How does a binder hold on to a surface where small hydrophobic side chains lie among charged ones? It has to cover the greasy parts without stripping water from charges that it cannot pair. That was the problem posed by a largely helical site on our target, a YkvA family protein from Thermomicrobia.

The target sequence was: MARVRNLDYRGFYELLRDDLAGYRGEFDEVVLLAPDYFRLLTNLLEDARVPRQARLQIAAALAYFVAPYDVEPEEVYGPLGYLDDLFVCTHVVRELRAMLPTEVLEAAWEAEFDLEATTDAVYERTKQRLGERAAGALAYVGLS

The starting nanobody was: EVQLVESGGGLVQAGGSLRLSCVASGITLGKGAIAWYRQPPGNERDWVATIAGELKLYADSVKGRFTVSRDNAKNTLYLQMNSLEPEDTATYYCWDFKNKIWGQGTLVTVSS

Here is the predicted structure of the unmutated complex.
Amino acid sequence: MARVRNLDYRGFYELLRDDLAGYRGEFDEVVLLAPDYFRLLTNLLEDARVPRQARLQIAAALAYFVAPYDVEPEEVYGPLGYLDDLFVCTHVVRELRAMLPTEVLEAAWEAEFDLEATTDAVYERTKQRLGERAAGALAYVGLS
Amino acid sequence: EVQLVESGGGLVQAGGSLRLSCVASGITLGKGAIAWYRQPPGNERDWVATIAGELKLYADSVKGRFTVSRDNAKNTLYLQMNSLEPEDTATYYCWDFKNKIWGQGTLVTVSS
């Protein structure tokens, strides 16, 4: 509970990894990528080559990630709650391709999977799962 | 010169199976990221499946029925399609992320 309230991004990254440790369930091949995308965004936010406009989009996605998402009833709580976060994150990463050199994005990506292919697949998978709620998620953080 | 050539499409009854191939030339597929897309008649291209190293991801509509795989010795990407439905009717394309090229496509028609 208190772990989310005042955590810096490094602390939240560790909480996220712990929260997903050993998860085996629906969408686990996607949900388990959440720490990688969180790390990508935080690395980009620390990179001096990232211009202000891109920083605002990154900050919006990170804010969505760390915000309490439990305005939903607890029967929907759990690792599947990260699907919205992954949708927003991958949306932002797809937008960043037009704003940043590929070299900058690739340097921030720490996973061994190909960033572009993984991002596109996760984006489509989460968009399909969210359905009509996808537009709402983007509007909520001002990314429509 | 870099090319991707899809094959294996055709007419099949609902419930049937097909295996599509995407043969690469001028590049080595290796562990690279490649995807299958499809374009239903009169519609835009939709993502179907991606293989990136050991990662395999599928669209909801095909998960459990389609399997993507790669044979590095033949420099070929495969899409095994089982339990085909009329909604799977489309031209299927492969996409190579590194070289940003499409194949020419192979038509799959699933009749009821």

Every structure and outcome here came from computation, and nothing was measured at the bench. Numbering runs sequentially along each chain, not by an antibody scheme.

## Mutant 1: F97H/K100D

We began in CDR3 with F97H/K100D. The binder's F97 lay against target E116 and A117, and its K100 formed a salt bridge with E116. Predicted affinity decreased sharply. No reliable pose emerged, but aspartate facing a glutamate could have turned attraction into repulsion, and the histidine may also have mattered.

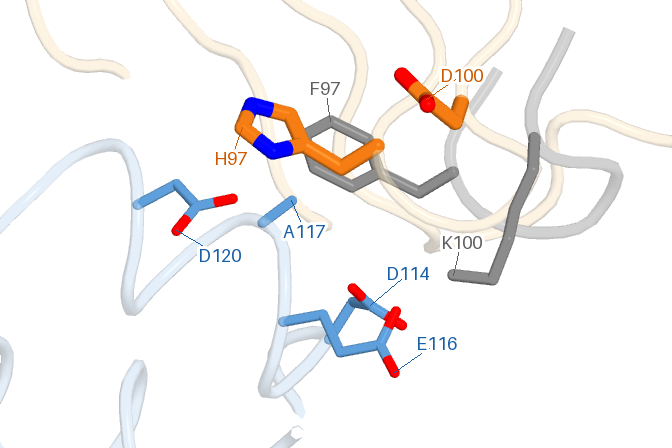
F97H/K100D near target E116 and A117, with old side chains gray, new ones orange and target residues blue. The close-ups each come from a single predicted structure, whose polar contacts are dashed; the text goes by what most predictions agree on, which may be fewer bonds.

## Mutant 2: L55A/L57F

L55A/L57F changed two CDR2 leucines, the first touching target F113 and T118, the second target E29 and A121. This mutant came out far behind in the prediction. Its placement was uncertain, and the effects of shrinking one side chain and enlarging the other could not be separated.

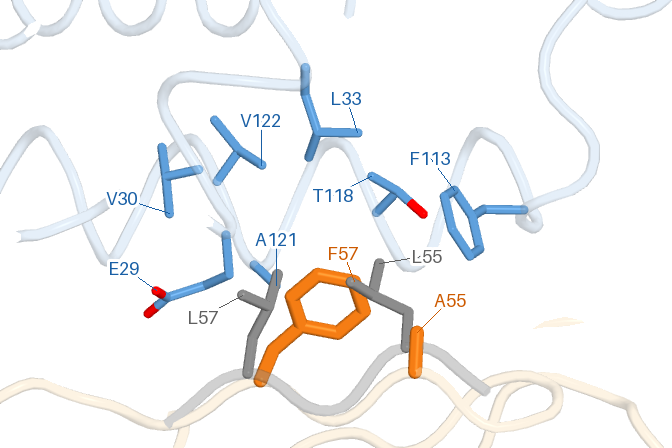
L55A/L57F laid onto the earlier pose, near target E29, F113, T118 and A121.

## Mutant 3: K56I

Between those leucines, K56I replaced a lysine with no steady target contact. The mutant was predicted to bind better and became the working design. Isoleucine found no steady partner either, so the contacts did not explain the gain.

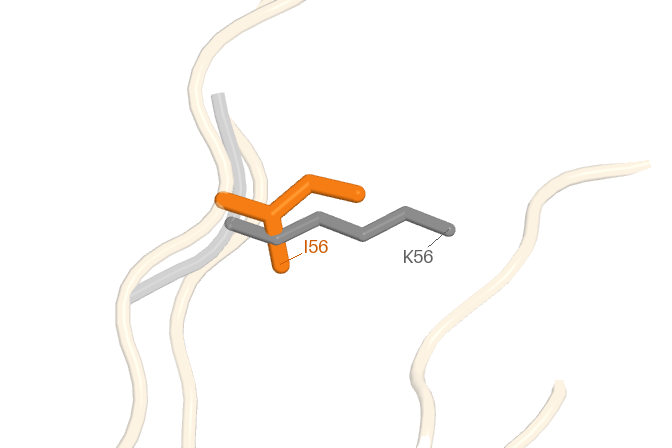
K56I, with no target residue close enough to draw.

## Mutant 4: A33Y/F97Y

A33Y/F97Y put tyrosines where CDR1's A33 met target D114 and CDR3's F97 met target E116 and A117. By the score, it was far inferior. There was no trustworthy pose, though a large ring in place of a methyl group may have crowded the target's loop.

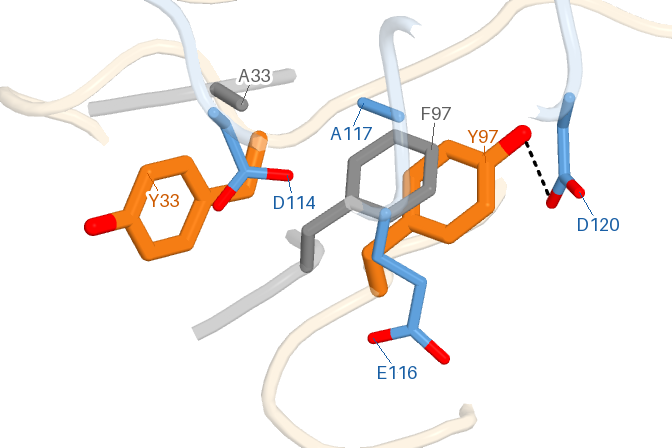
A33Y/F97Y near target D114, E116, A117 and D120.

## Mutant 5: L57F

Next came L57F alone, replacing the leucine against target E29 and A121. Predicted affinity decreased steeply. The complex could not be modelled with confidence, suggesting that the ring was poorly accommodated in this version of the binder.

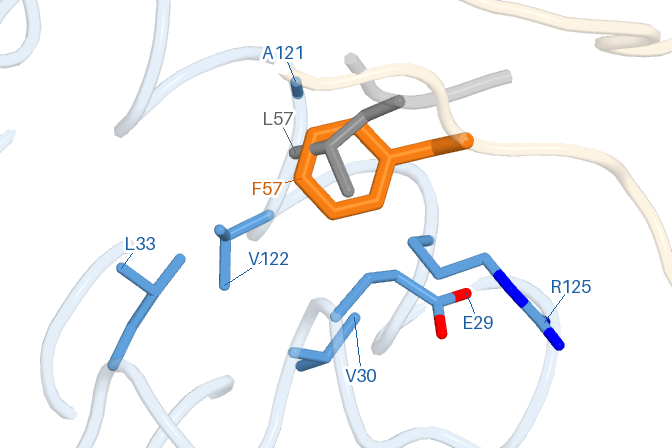
L57F near target E29, V30, L33 and A121.

## Mutant 6: L55T

L55T exchanged the leucine resting on target F113 and T118 for threonine. It was predicted to bind much worse. No dependable pose remained; the shorter, more polar side chain probably gave up useful hydrophobic contact.

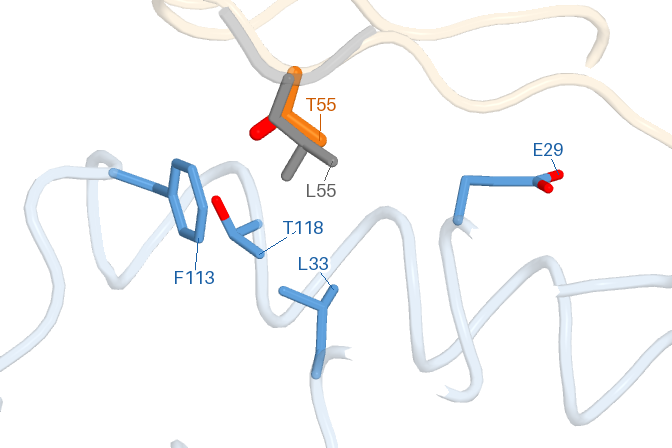
L55T near target L33, F113 and T118.

## Mutant 7: T50V/L57P

Still in CDR2, T50V/L57P altered a threonine touching target A117 and A121, and the leucine touching target E29 and A121. The pair finished far behind in the prediction, with no clear binding position. Proline may have distorted the backbone, although valine also removed a hydroxyl.

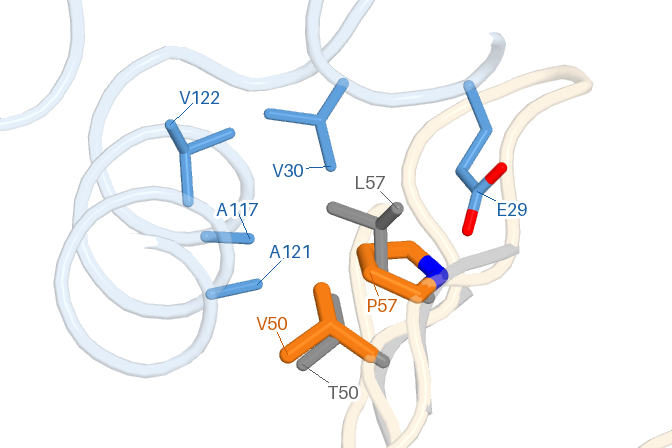
T50V/L57P laid onto the earlier pose, near target E29, A117 and A121.

## Mutant 8: A33K/L57P

A33K/L57P combined that proline with a lysine in place of the alanine beside target D114. This mutant was far inferior by the score. Lysine could in principle pair with aspartate, but no convincing pose supported that, and the proline confounded the comparison.

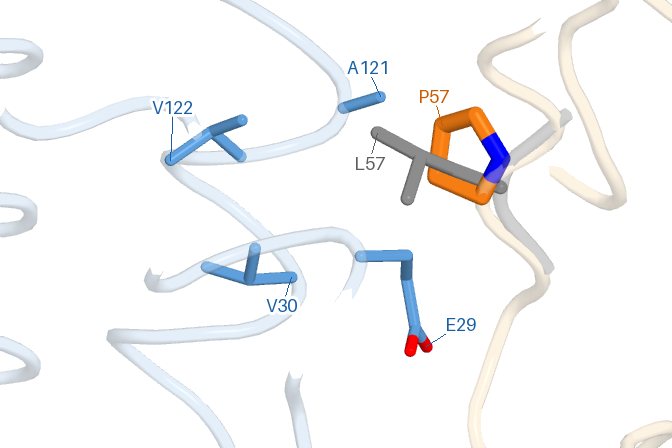
L57P laid onto the earlier pose, near target E29, V30, A121 and V122.

## Mutant 9: A52E/L55A

A52E/L55A changed two CDR2 residues facing target F113 and T118, which the alanine grazed and the leucine pressed against. Predicted affinity decreased greatly. The pose was unresolved; a charge beside a nonpolar patch and the loss of leucine's bulk were both plausible costs.

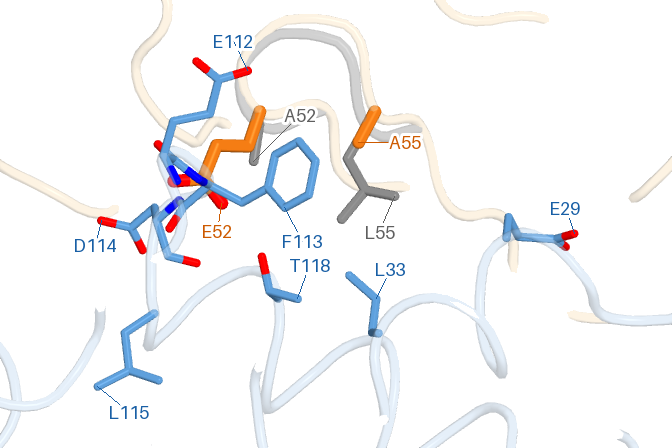
A52E/L55A laid onto the earlier pose, near target F113, D114 and T118.

## Mutant 10: L55M/L57Y

L55M/L57Y again replaced the leucines lying on target F113 and T118, and on target E29 and A121. The mutant was predicted to bind far worse.

Methionine kept its predecessor's partners, and tyrosine added target V30 and R125, but the binder shifted. Its A33 moved from target D114 to A117, its W47 left target A121 and gained Q128, and its T50 lost target A117. Framework Y37 gained a hydrogen bond to target E124. The new contacts apparently did not repay the disturbance.

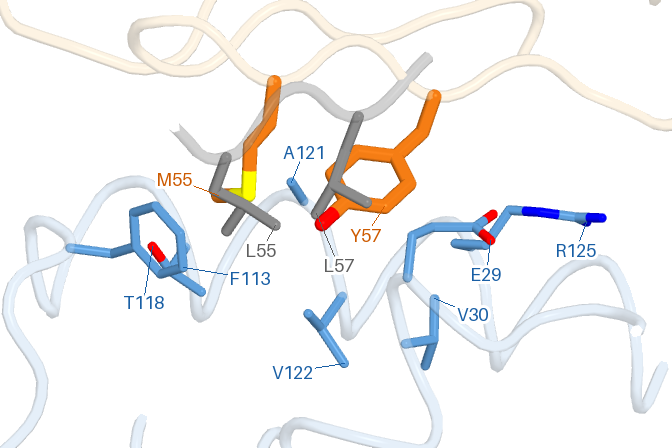
L55M/L57Y near target E29, V30, F113, T118 and R125.

## Mutant 11: A33S/L57F

A33S/L57F added a hydroxyl to the alanine touching target D114 and replaced the leucine on target E29 and A121. Predicted affinity increased, and both mutations joined K56I in the working design.

Serine hydrogen-bonded to target D114, while phenylalanine spread across target E29, V30, L33, A121 and V122. The binder's T50 and L55 let go of target A117 and T118, respectively. Remember that L57F alone had fared badly on the same background. Serine made the difference, perhaps by anchoring the binder so that the ring could settle, though it was never tried alone.

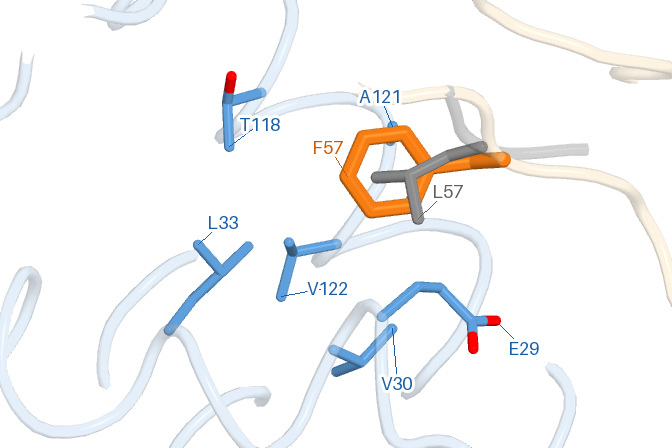
L57F among target E29, V30, L33, A121 and V122.

## Mutant 12: T50F/Y58Q

In CDR2, T50F/Y58Q changed the threonine against target A121 and a tyrosine whose backbone hydrogen-bonded to target R125. The prediction put it far behind the working design. No firm pose appeared; the ring may have been too large for threonine's space, but neither mutation was isolated.

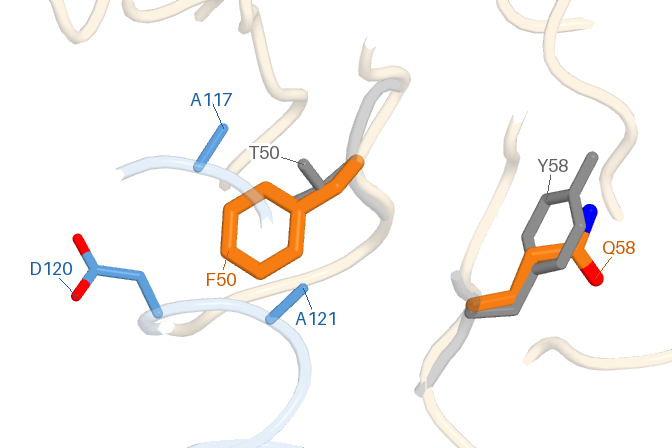
T50F/Y58Q laid onto the earlier pose, near target A117, D120 and A121.

## Mutant 13: Y58K/K100H

Y58K/K100H replaced that same tyrosine and the lysine paired with target E116. Predicted affinity was about unchanged, and the working design stood. The bond to target R125 survived, as a backbone interaction can. Histidine touched and hydrogen-bonded to target E116, perhaps standing in for the salt bridge, while framework K63 lost its own bridge to target E29.

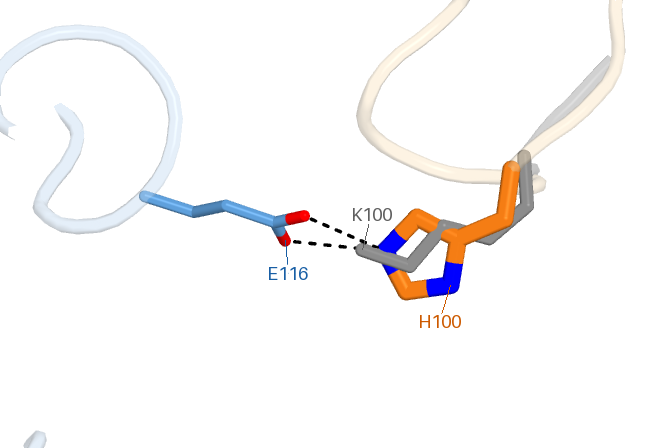
K100H beside target E116.

## Mutant 14: A52M/L55W

A52M/L55W enlarged the alanine now touching target A117 and the leucine now touching target L33 and F113. It was predicted to bind much worse. The binder could not be placed reliably, possibly because the added bulk held CDR2 off the surface.

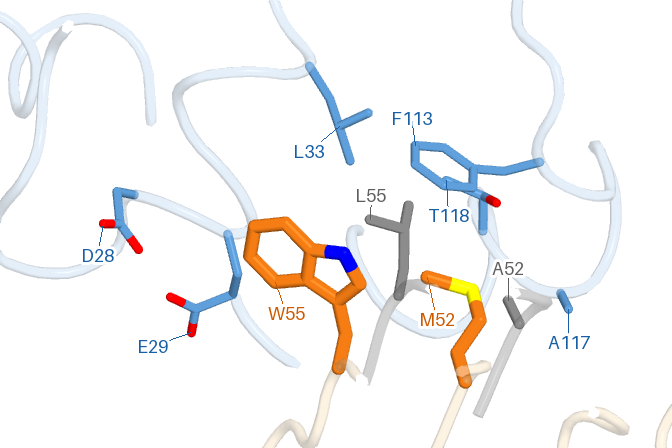
A52M/L55W near target L33, F113, A117 and T118.

## Mutant 15: K31D/F97Y

K31D/F97Y reversed a CDR1 charge with no steady target contact and added a hydroxyl to the ring on target E116, A117 and D120. It came out ahead in the prediction and became the working design.

Tyrosine kept those contacts and added a hydrogen bond to target D120, while the binder's D31 found no steady partner. That bond offered a likely reason, although the charge reversal may have contributed. In hindsight, this also cast suspicion on A33Y in mutant 4.

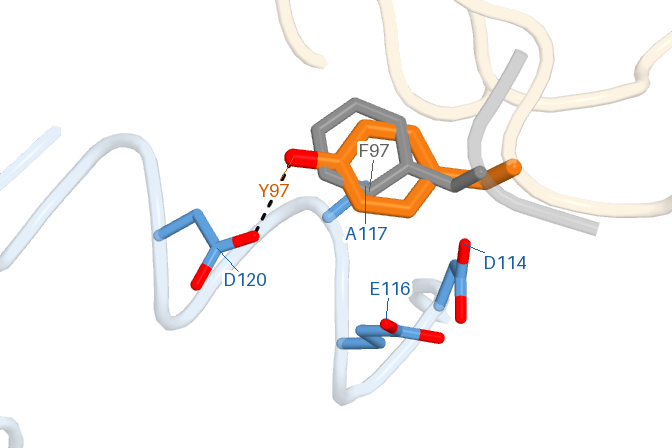
F97Y near target E116, A117 and D120.

## Mutant 16: F57L/Y97V

F57L/Y97V removed two rings. The first covered target E29, V30, L33, T118, A121 and V122; the second lay on target E116 and A117 and bonded to D120. By the score, the mutant was greatly inferior.

Leucine retained only target E29 and A121, and valine lost target D120. The binder's S33 also parted from target D114, although its L55 regained target T118. The smaller side chains probably left too much surface uncovered.

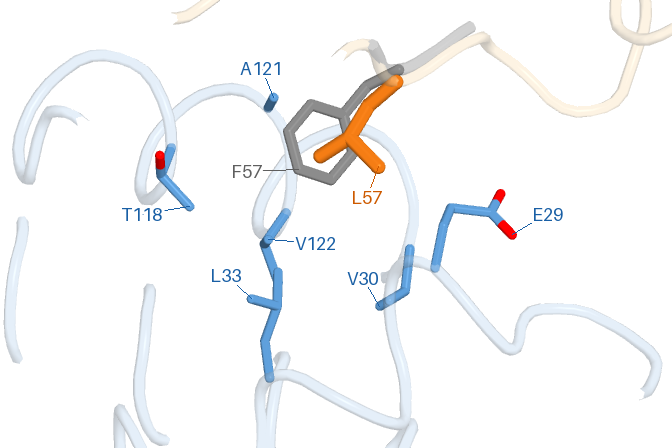
F57L near target E29, V30, L33, A121 and V122.

## Mutant 17: A59N

A59N changed a CDR2 alanine that only brushed target R125 and Q128. It came out about level in the prediction and was not kept. Asparagine hydrogen-bonded to target Q128, but the binder's S33 lost its bond to target D114, so the two may have cancelled.

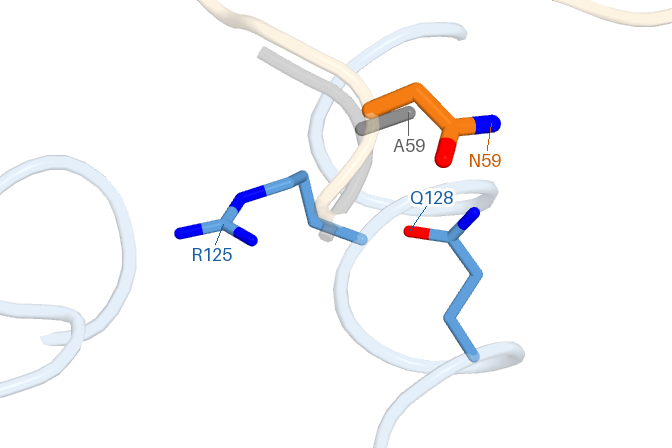
A59N beside target R125 and Q128.

## Mutant 18: S33T

S33T added a methyl group to the serine hydrogen-bonded to target D114. Predicted affinity decreased sharply. Threonine touched target D114 and A117 but made no hydrogen bond, perhaps because the methyl turned its hydroxyl away.

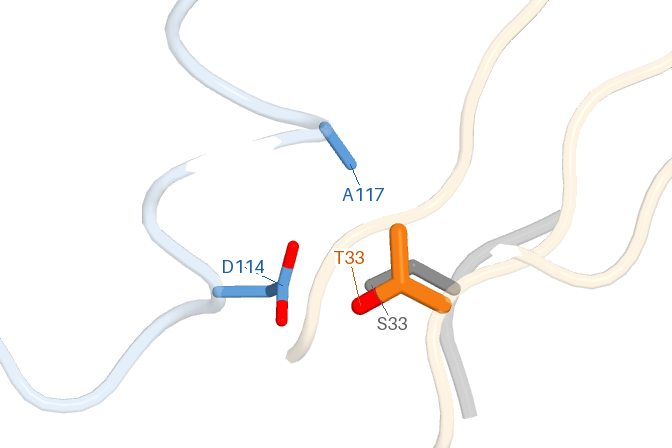
S33T beside target D114 and A117.

## What the predictions favored

The best design was mutant 15, carrying K31D/A33S/K56I/L57F/F97Y. It was predicted to bind far better than the starting nanobody, with a confidently modelled interface.

Its sequence was: EVQLVESGGGLVQAGGSLRLSCVASGITLGDGSIAWYRQPPGNERDWVATIAGELIFYADSVKGRFTVSRDNAKNTLYLQMNSLEPEDTATYYCWDYKNKIWGQGTLVTVSS

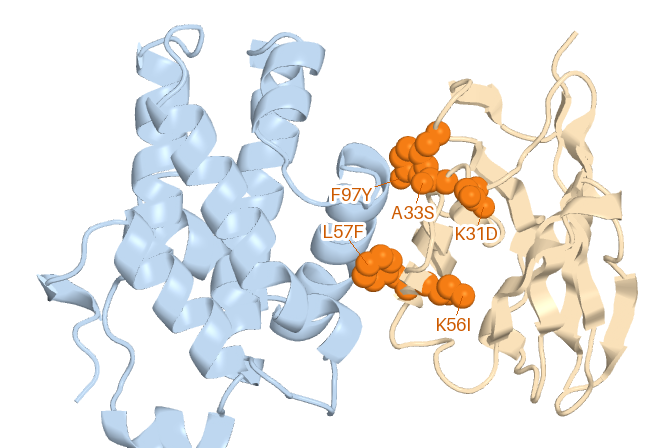
The final complex, with the target pale blue, the binder pale orange and side chains that differ from the start as orange spheres.

So what did this target want? The predictions favored phenylalanine at binder position 57, covering the patch around target V30, L33 and V122, provided serine at binder position 33 was there to meet target D114. They favored leucine at 55 against target L33 and F113, and tyrosine at 97 reaching target D120, though that gain came together with K31D. Isoleucine at 56 helped for reasons unseen.

Around that core, the binder's W47 lay along the target helix, while its D60, K63 and K100 paired with target R125, E29 and E116, respectively. Histidine at binder position 100 was tolerated alongside lysine at 58, where the contact ran through the backbone.

The predictions disfavored threonine at binder position 33 or 55. They also went against combinations carrying large residues at 33, 50 or 52, other replacements for leucine at 55, proline or tyrosine at 57, or an acid at 100. Overall, they favored closely fitted hydrophobic side chains, bordered by hydrogen-bond donors and positive charges facing the target's acids.